# Side-chain swaps in a nanobody against a bacterial GOLD domain protein

One aspartate stands out on this target, a bacterial GOLD domain-containing protein. It sits on a loop just beyond a strand, ringed by nanobody side chains.

Target sequence: MRKTVLLSLLMVFCSFEEGVEIVSLEHSDSCVVDVFKNSAKVDINVGPGVIHVIHHNAYLNCCLDDITLDIKMIGNIIEVYENEIVDEPCRCTCPFRVAFTIKVPSRGFYIMRIYTEGKLVYENGIFVP

Starting nanobody: DVQLVESGGGVVQPGGSLRLSCVASGYISSFAVMGWYRQAPGKEREKVAHITSSGIIVYADSAKGRFTISRDESKNTVYLQMNSLRPEDTAAYYCRAINRATRDRYWGQGTLVTVSS

Structure prediction before any mutation:
């Protein structure tokens, strides 16, 4: 009897809208340390039809249990909403690392906005090959 | 409107097992969290276990290795399999859920678990 190792893809189908899709999501389990200065630190790398995002300092409840993403696209504007899941909230916030990959419907210029708990924290133009 | 209904409580001897079920009724597309809390007489309510919509599971230290939480999304049901029960597990066990979209928090009315000879 042989075991086949199946690729375990993170189940991140939080939402679909107009051809955009989040195809992966991972996040830190606890506060990251000594990486923030009160401004968003976001690294973006593009490939054919994809945008890879690392949001280094998403400020969320210190007692975070999980993060979900909602995504939508209006014209060439991509909006990503980082939502905390917290069973028992703490009285503090701290930075978490959030990494995700977006599939887009076509090459071209996009404006990406990232919202953390409804607050706009990042906006930039991105050309996807 | 959402109601959580627990079942599966009862009286069991030390070392025994019970399986709790909690069924959610109402119009909810998904829960961000489903889980179990308990409250023994004279004590504060405490978490036993929870499971998030992405499948992340948390157990209280008192539950690790003896209790297993699971969820059946097709039936809007969460389970707590309790093995190796001890007298200190005697409590009212409450289902808890958090709606993903609204973040409304729900409690069941509880099911009593008694572990005694």
């Amino acid at each position: 009897m042989r075991k086949t190792v199946l690729l375990s893809l993170l189940m991140v189908f939080c939402s679909f809208e107009e051809g955009v899709e989040i195809v992966s999501l991972e996040h830190s389990d606890s506060c990251v340390v000594d990486v923030f200065k009160n401004s968003a630190k976001v690294d973006i790398n593009v490939g054919p039809g994809v945008i890879h995002v690392i949001h280094h300092n998403a400020y969320l409840n210190c007692c975070l249990d999980d993060i979900t993403l909602d995504i939508k696209m209006i014209g060439n504007i991509i909006e990503v909403y980082e939502n905390e899941i917290v069973d028992e909230p703490c009285r503090c916030t701290c930075p978490f690392r959030v990494a995700f990959t977006i599939k887009v419907p076509s090459r071209g210029f996009y404006i990406m906005r990232i919202y953390t708990e409804g607050k706009l924290v990042y906006e930039n133009g991105i050309f996807v090959p | 409107d959402v109601q959580l209904v627990e079942s599966g409580g009862g009286v069991v001897q030390p070392g025994g097992s019970l399986r709790l079920s909690c069924v959610a009724s109402g119009y909810i597309s998904s829960f961000a969290v489903m889980g179990w809390y308990r409250q023994a007489p004279g004590k504060e309510r405490e978490k036993v276990a929870h499971i998030t919509s992405s499948g992340i599971i948390v157990y209280a230290d008192s539950a690790k290795g003896r209790f297993t939480i699971s969820r059946d999304e097709s039936k809007n049901t969460v389970y707590l399999q309790m093995n190796s029960l001890r007298p200190e597990d005697t409590a009212a066990y409450y289902c808890r859920a958090i709606n993903r979209a609204t973040r409304d928090r729900y409690w069941g009315q509880g099911t009593l678990v008694t572990v005694s000879s």

All structures and outcomes here are computed, so every verdict on binding is a prediction from a modelled interface. Numbering runs sequentially along each chain, without an antibody numbering scheme.

That aspartate is Asp87, and the binder meets it with Tyr37, Lys47, His50, Arg96, Ile98 and Arg105. The surrounding site is acidic too: the target's Asp65, Asp66, Asp70 and Glu84 lie on strands, and Glu88 and Glu117 on loops. Each variant is compared with the parent sequence, the best design so far.

## Arg105Leu

Q: What happens when the binder's CDR3 takes Arg105Leu?

A: The variant ranks lower. Arg105 hydrogen-bonds to the target backbone at Val86 and Asp87, whereas leucine makes no lasting contact. Its hydrocarbon side chain cannot donate hydrogen bonds, which probably explains the cost.

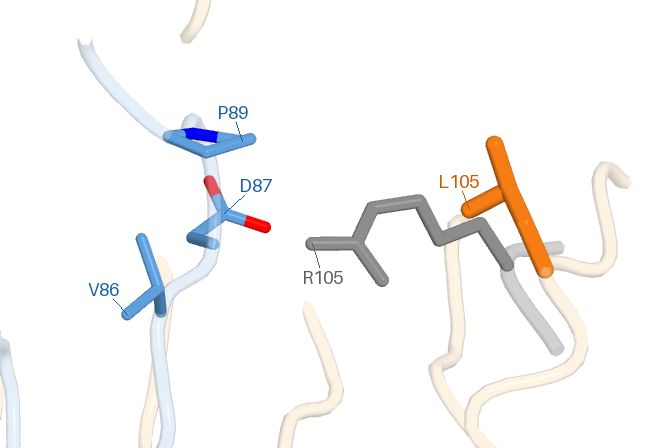
Arg105Leu near Val86, Asp87 and Pro89, with the old side chain gray, the new one orange and target residues blue. Dashes in these pictures mark polar contacts in a single prediction; the discussion ignores those that don't recur across predictions.

## Ile98Gly

Q: How does Ile98Gly, also in CDR3, fare?

A: It brings a predicted loss. Ile98 rests against the target's Asp87, and glycine has no side chain to put there. New contacts elsewhere, including a salt bridge from binder Arg103 to target Glu84, apparently cannot make up for the missing packing.

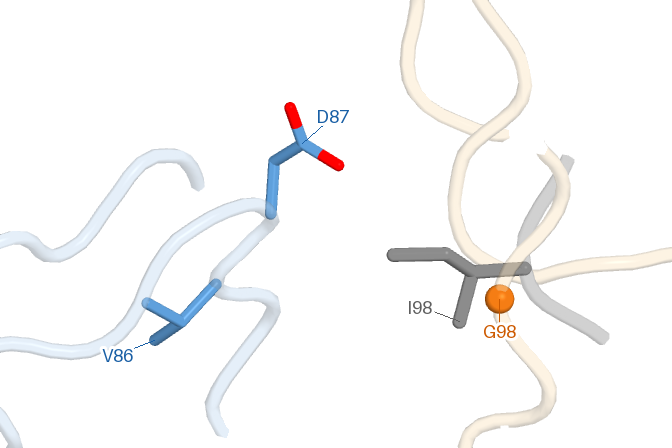
Ile98Gly beside the target's Val86 and Asp87.

## Arg100Val

Q: What does Arg100Val do in the same loop?

A: The ranking is essentially unchanged. Arginine's salt bridge to the target's Asp70 disappears, and valine only grazes Thr68. That charge pair seems dispensable in this pose, but with no gain, the parent sequence stays.

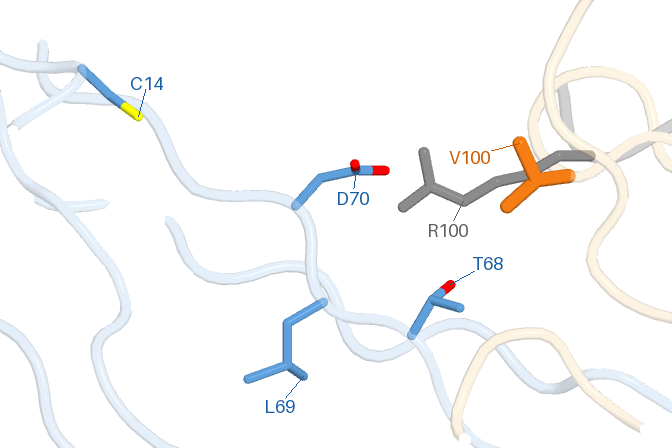
Arg100Val with the target's Thr68, Leu69 and Asp70.

## Ile56Thr

Q: Where does Ile56Thr, in CDR2, leave the design?

A: It ranks higher and becomes the parent sequence. Isoleucine packs against the target's Asp66, while the smaller, polar threonine has no steady partner. The pose shifts: binder Thr52 lets go of Asp66, but Ala32, Val33 and Tyr37 gain packing on target Asp66, Asp65 and Asp87, respectively. The benefit probably comes from this reseating.

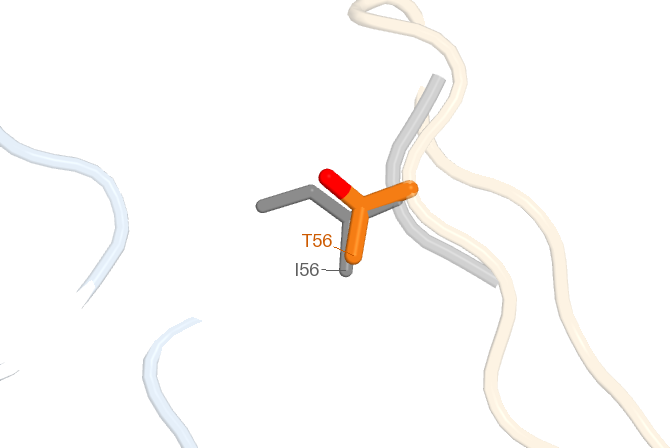
Ile56Thr, with the old binder laid onto the new pose and no target residue close enough to draw.

## His50Arg

Q: What follows from His50Arg in CDR2?

A: A large predicted loss. In the current parent sequence, His50 hydrogen-bonds to the target's Asp65 and Asp87. Arginine forms a salt bridge with Asp65 but leaves Asp87, as do the binder's Val33 and Lys47. Although its charge suits the surface, the longer side chain may disrupt the fit around Asp87.

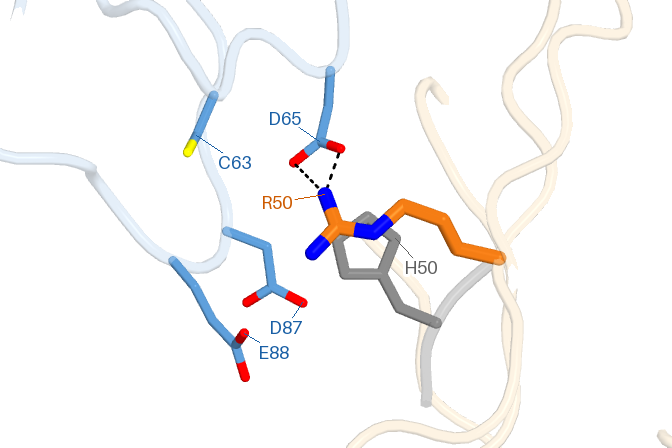
His50Arg among the target's Asp65, Asp87 and Glu88.

## Arg103Val

Q: How does CDR3 respond to Arg103Val?

A: This variant ranks lower. Arg103 now pairs with the target's Asp70 and lies against Asn83 and Ile85. Short, uncharged valine holds none of these, suggesting that the position benefits from reach, charge or both.

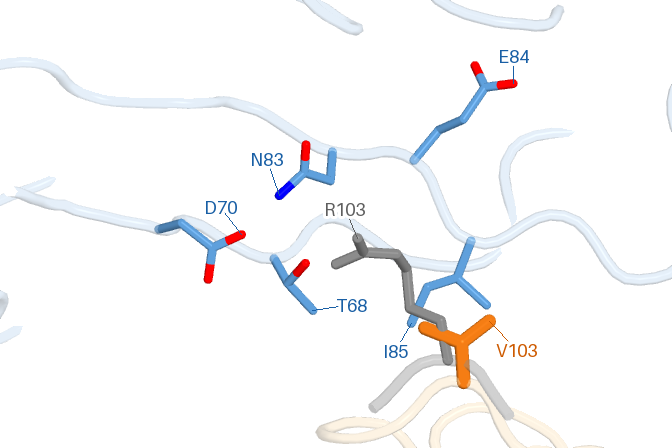
Arg103Val near the target's Asp70, Asn83 and Ile85.

## Thr52Pro

Q: What is the effect of Thr52Pro in CDR2?

A: The result is a predicted loss. Threonine packs on the target's Asp65, and proline on Asp66 instead. Binder Ser53 and Ser54 gain hydrogen bonds, but Val33 and Lys47 lose their contacts with target Asp87. Proline's rigid ring may reshape the loop at the expense of that region.

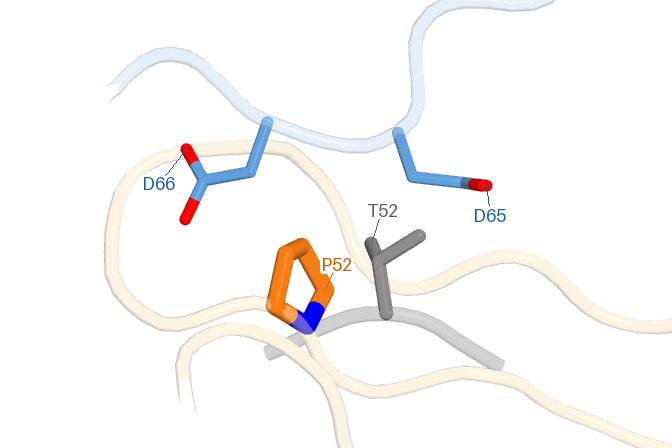
Thr52Pro beside the target's Asp65 and Asp66.

## Ile98Thr and Arg103Lys

Q: How do two CDR3 swaps, Ile98Thr and Arg103Lys, work together?

A: The pair ranks lower. Ile98 packs on the target's Ile85 and Asp87, while threonine merely brushes Asp87. Lysine trades arginine's contacts with target Asp70, Asn83 and Ile85 for salt bridges to Glu84 and Glu117, and the pose moves. Lost packing may matter, but this variant cannot separate the two swaps.

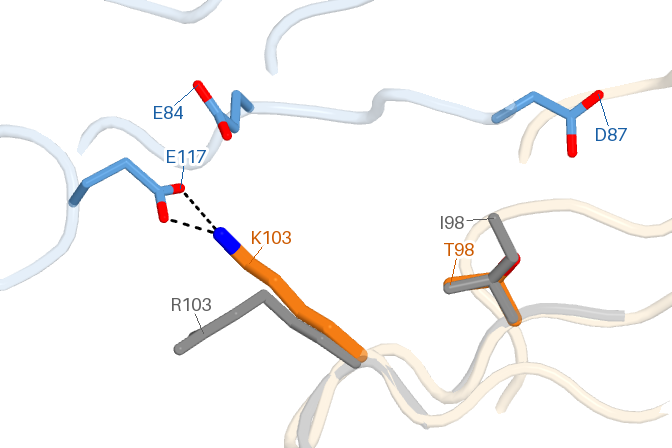
Ile98Thr and Arg103Lys near the target's Glu84, Asp87 and Glu117, with the old binder laid onto the new pose.

## Ser53Thr and Arg100Lys

Q: What about Ser53Thr in CDR2 with Arg100Lys in CDR3?

A: The design ranks far lower. Serine and threonine alike hardly reach the target's Asp66. Arg100, in this pose, has a salt bridge to Asp66, a hydrogen bond to the Ile67 backbone and packing on Thr68; lysine keeps only the Thr68 contact. Arginine may matter more here than in the starting pose, where valine was tolerated, though neither swap is tested alone.

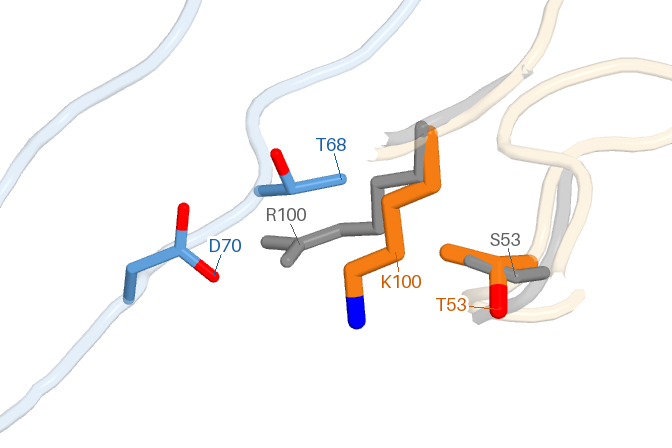
Ser53Thr and Arg100Lys with the target's Thr68 and Asp70, the old binder laid onto the new pose.

## Ile98Phe

Q: Where does Ile98Phe place in the ranking?

A: Lower than the parent sequence. Phenylalanine keeps isoleucine's contact with the target's Ile85 but loses Asp87. The pose shifts, and binder Tyr37 gives up its hydrogen bond to Asp87. Given the glycine result too, this CDR3 position seems to suit a medium-sized hydrophobic side chain.

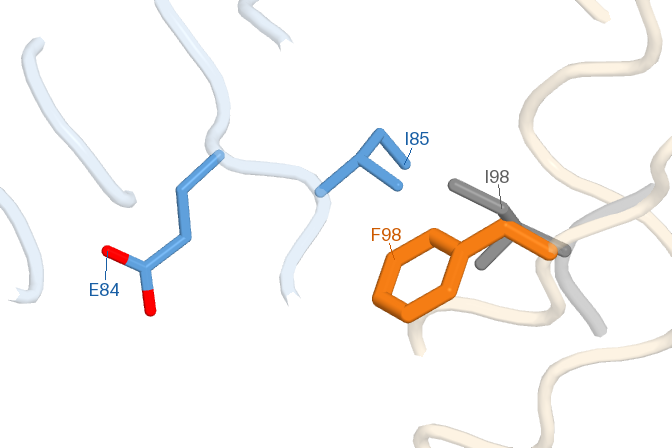
Ile98Phe near the target's Glu84 and Ile85, with the old binder laid onto the new pose.

## Arg103Lys

Q: What does Arg103Lys do by itself?

A: It gives a large predicted loss. Lysine pairs with the target's Glu117, abandoning Asp70, Asn83 and Ile85, and the binder shifts. The charge is the same, so arginine's broad, flat guanidinium group probably matters. The contacts do not explain why the loss is milder when Ile98Thr accompanies this swap.

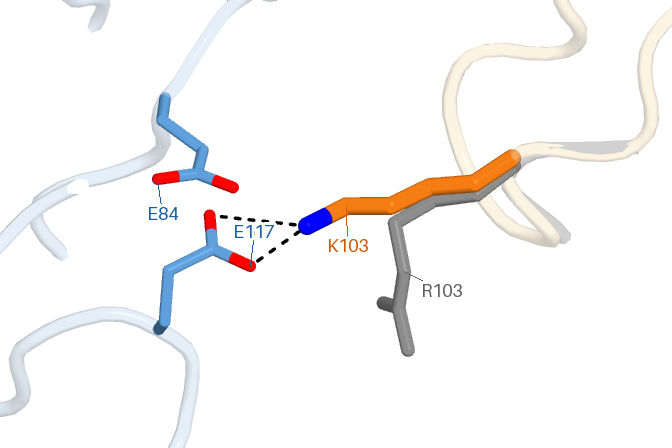
Arg103Lys near the target's Glu84 and Glu117, with the old binder laid onto the new pose.

## Val33Leu and Ser54Arg

Q: What comes of Val33Leu in CDR1 with Ser54Arg in CDR2?

A: A predicted gain, and both swaps enter the parent sequence. Leucine keeps valine's packing on the target's Asp65 and Asp87 and extends it to Ile85. Where serine has no steady partner, arginine forms a salt bridge with target Asp66, packs on Leu25, and hydrogen-bonds to His27 and the Leu25 backbone. Fuller packing and a well-placed charge are both plausible causes, and the credit cannot be divided.

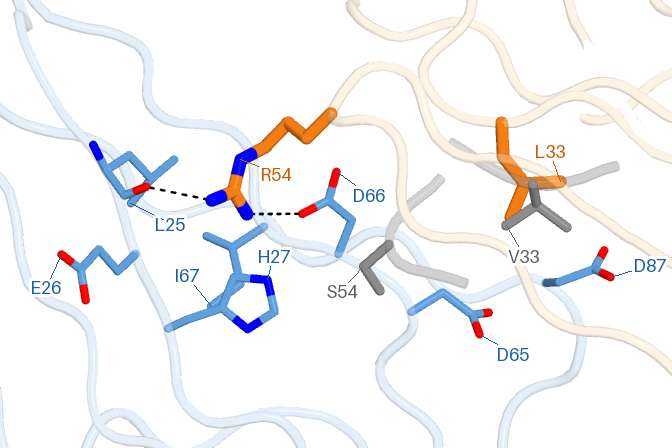
Val33Leu and Ser54Arg with the target's Leu25, His27, Asp65, Asp66 and Asp87.

## Ala32Thr and Arg100Tyr

Q: How does Ala32Thr in CDR1 combine with Arg100Tyr in CDR3?

A: Together they rank much lower. Threonine retains alanine's packing on the target's Ile85 and adds a hydrogen bond to Asp66. Tyrosine stays on target Thr68 but lacks arginine's present salt bridge to Asp70 and hydrogen bond to the Leu69 backbone. Binder Arg54 also loses its bond to the target's Leu25 backbone. Either swap could be responsible.

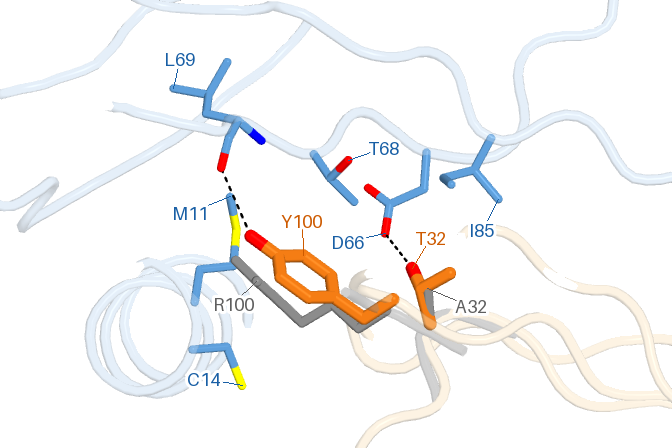
Ala32Thr and Arg100Tyr near the target's Asp66, Thr68, Leu69 and Ile85, with the old binder laid onto the new pose.

## Thr56Ile

Q: What happens when Thr56Ile restores the starting residue in CDR2?

A: The variant ranks higher and takes over as the parent sequence. Threonine has no stable contact, while isoleucine packs on the target's Asp66 again. The opposite swap helped earlier, but with a change of pose. With Leu33 and Arg54 in the binder, this packing apparently comes without a penalty elsewhere.

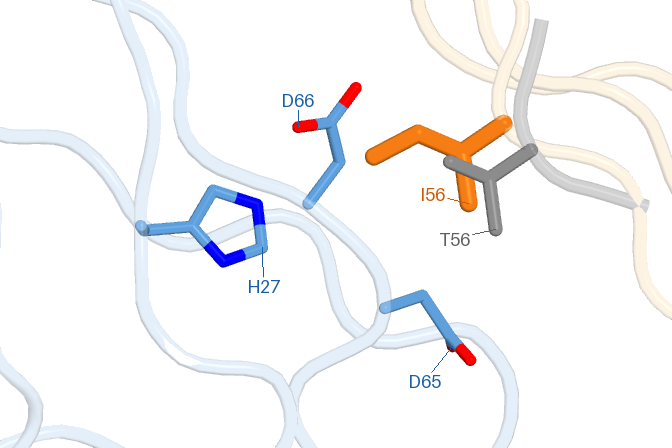
Thr56Ile beside the target's His27, Asp65 and Asp66.

## Arg103Pro

Q: How does the design take Arg103Pro in CDR3?

A: The predicted loss is large. Arg103 now hydrogen-bonds to the target's Glu84 backbone, packs on Ile85 and pairs with Glu117. Proline scarcely meets Ile85, and as the pose shifts, binder Leu33 loses Ile85 too. Proline offers neither reach nor hydrogen-bond donors, and it may also distort the loop.

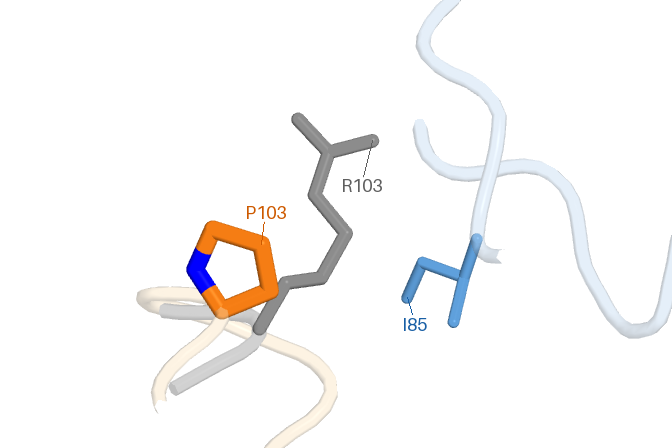
Arg103Pro near the target's Ile85, with the old binder laid onto the new pose.

## Thr52Ser and Arg54Val

Q: What do Thr52Ser and Arg54Val do to CDR2?

A: The variant ranks far lower. Serine preserves threonine's hydrogen bond and packing with the target's Asp66. Valine only skims Asp66, losing arginine's salt bridge there and its hold on target Leu25. Binder Ile56 also leaves Asp66. The contacts point toward position 54, although the paired swaps leave that unproven.

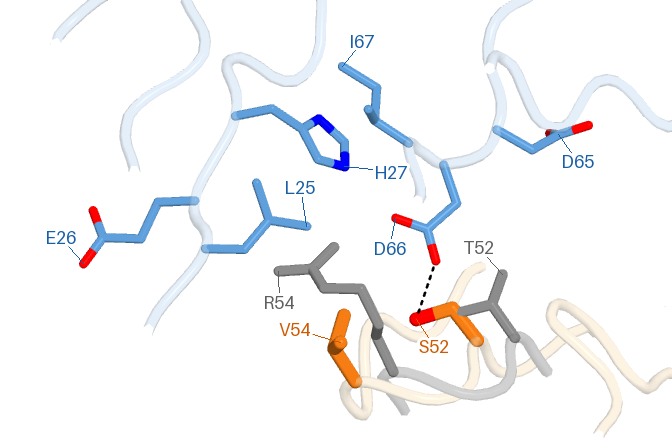
Thr52Ser and Arg54Val with the target's Leu25, His27 and Asp66.

## Leu33Arg

Q: What does Leu33Arg bring to CDR1?

A: A large predicted loss. Leucine nestles against the target's Asp65, Ile85 and Asp87. With arginine, the binder has no reliably modelled pose, so its contacts cannot be read. Despite the nearby acids, this spot may be too confined for a long, charged side chain.

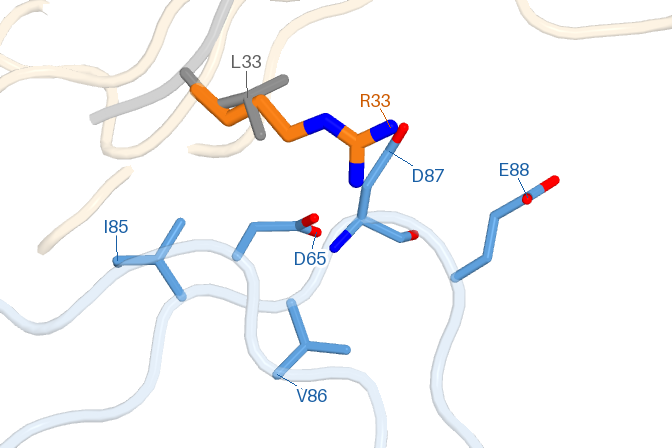
Leu33Arg near the target's Asp65, Ile85 and Asp87, with the variant laid onto the earlier design's pose.

## The resulting design

The best design overall is the Thr56Ile variant. It ranks far higher than the start, and its interface is predicted with confidence. Since position 56 returns to isoleucine, only Val33Leu and Ser54Arg distinguish it from the starting nanobody.

Final sequence: DVQLVESGGGVVQPGGSLRLSCVASGYISSFALMGWYRQAPGKEREKVAHITSRGIIVYADSAKGRFTISRDESKNTVYLQMNSLRPEDTAAYYCRAINRATRDRYWGQGTLVTVSS

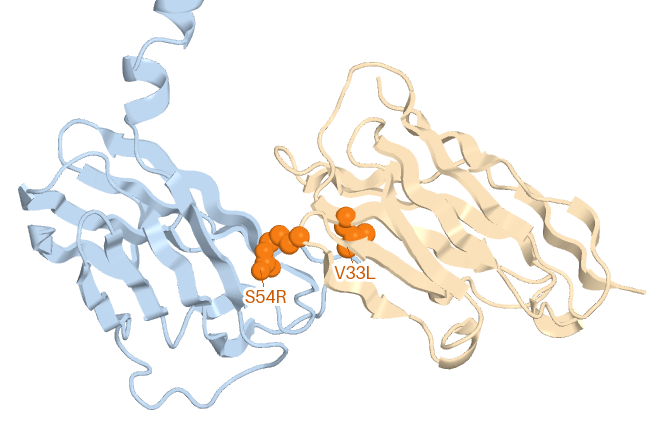
The whole final complex, with the target pale blue, the binder pale orange and the side chains that differ from the start as orange spheres.

## What this target wants

The predictions favor a hydrophobic core bordered by arginines. In the binder, that means leucine at 33 against the target's Asp65, Ile85 and Asp87, and isoleucine at 98 against Asp87. The binder's Tyr37, Lys47 and Arg96 supply polar partners for Asp87, though no swap tests them.

At the edges, the models favor binder Arg103 along the target's Glu84 and Ile85, and Arg105 on the backbone at Val86. Binder Arg54, spanning target Leu25 and Asp66, also looks valuable, but only paired swaps support it. Binder His50 and Thr52 suit the target's Asp65 and Asp66. Preferences at binder positions 56 and 100 appear to depend on context, with isoleucine and arginine serving in the final pose.

The predictions argue against adding positive charge simply because the target is acidic, since arginine at binder position 33 or 50 ranks far lower. They also disfavor lysine as a stand-in at 103, proline at 52 or 103, and glycine or phenylalanine at 98.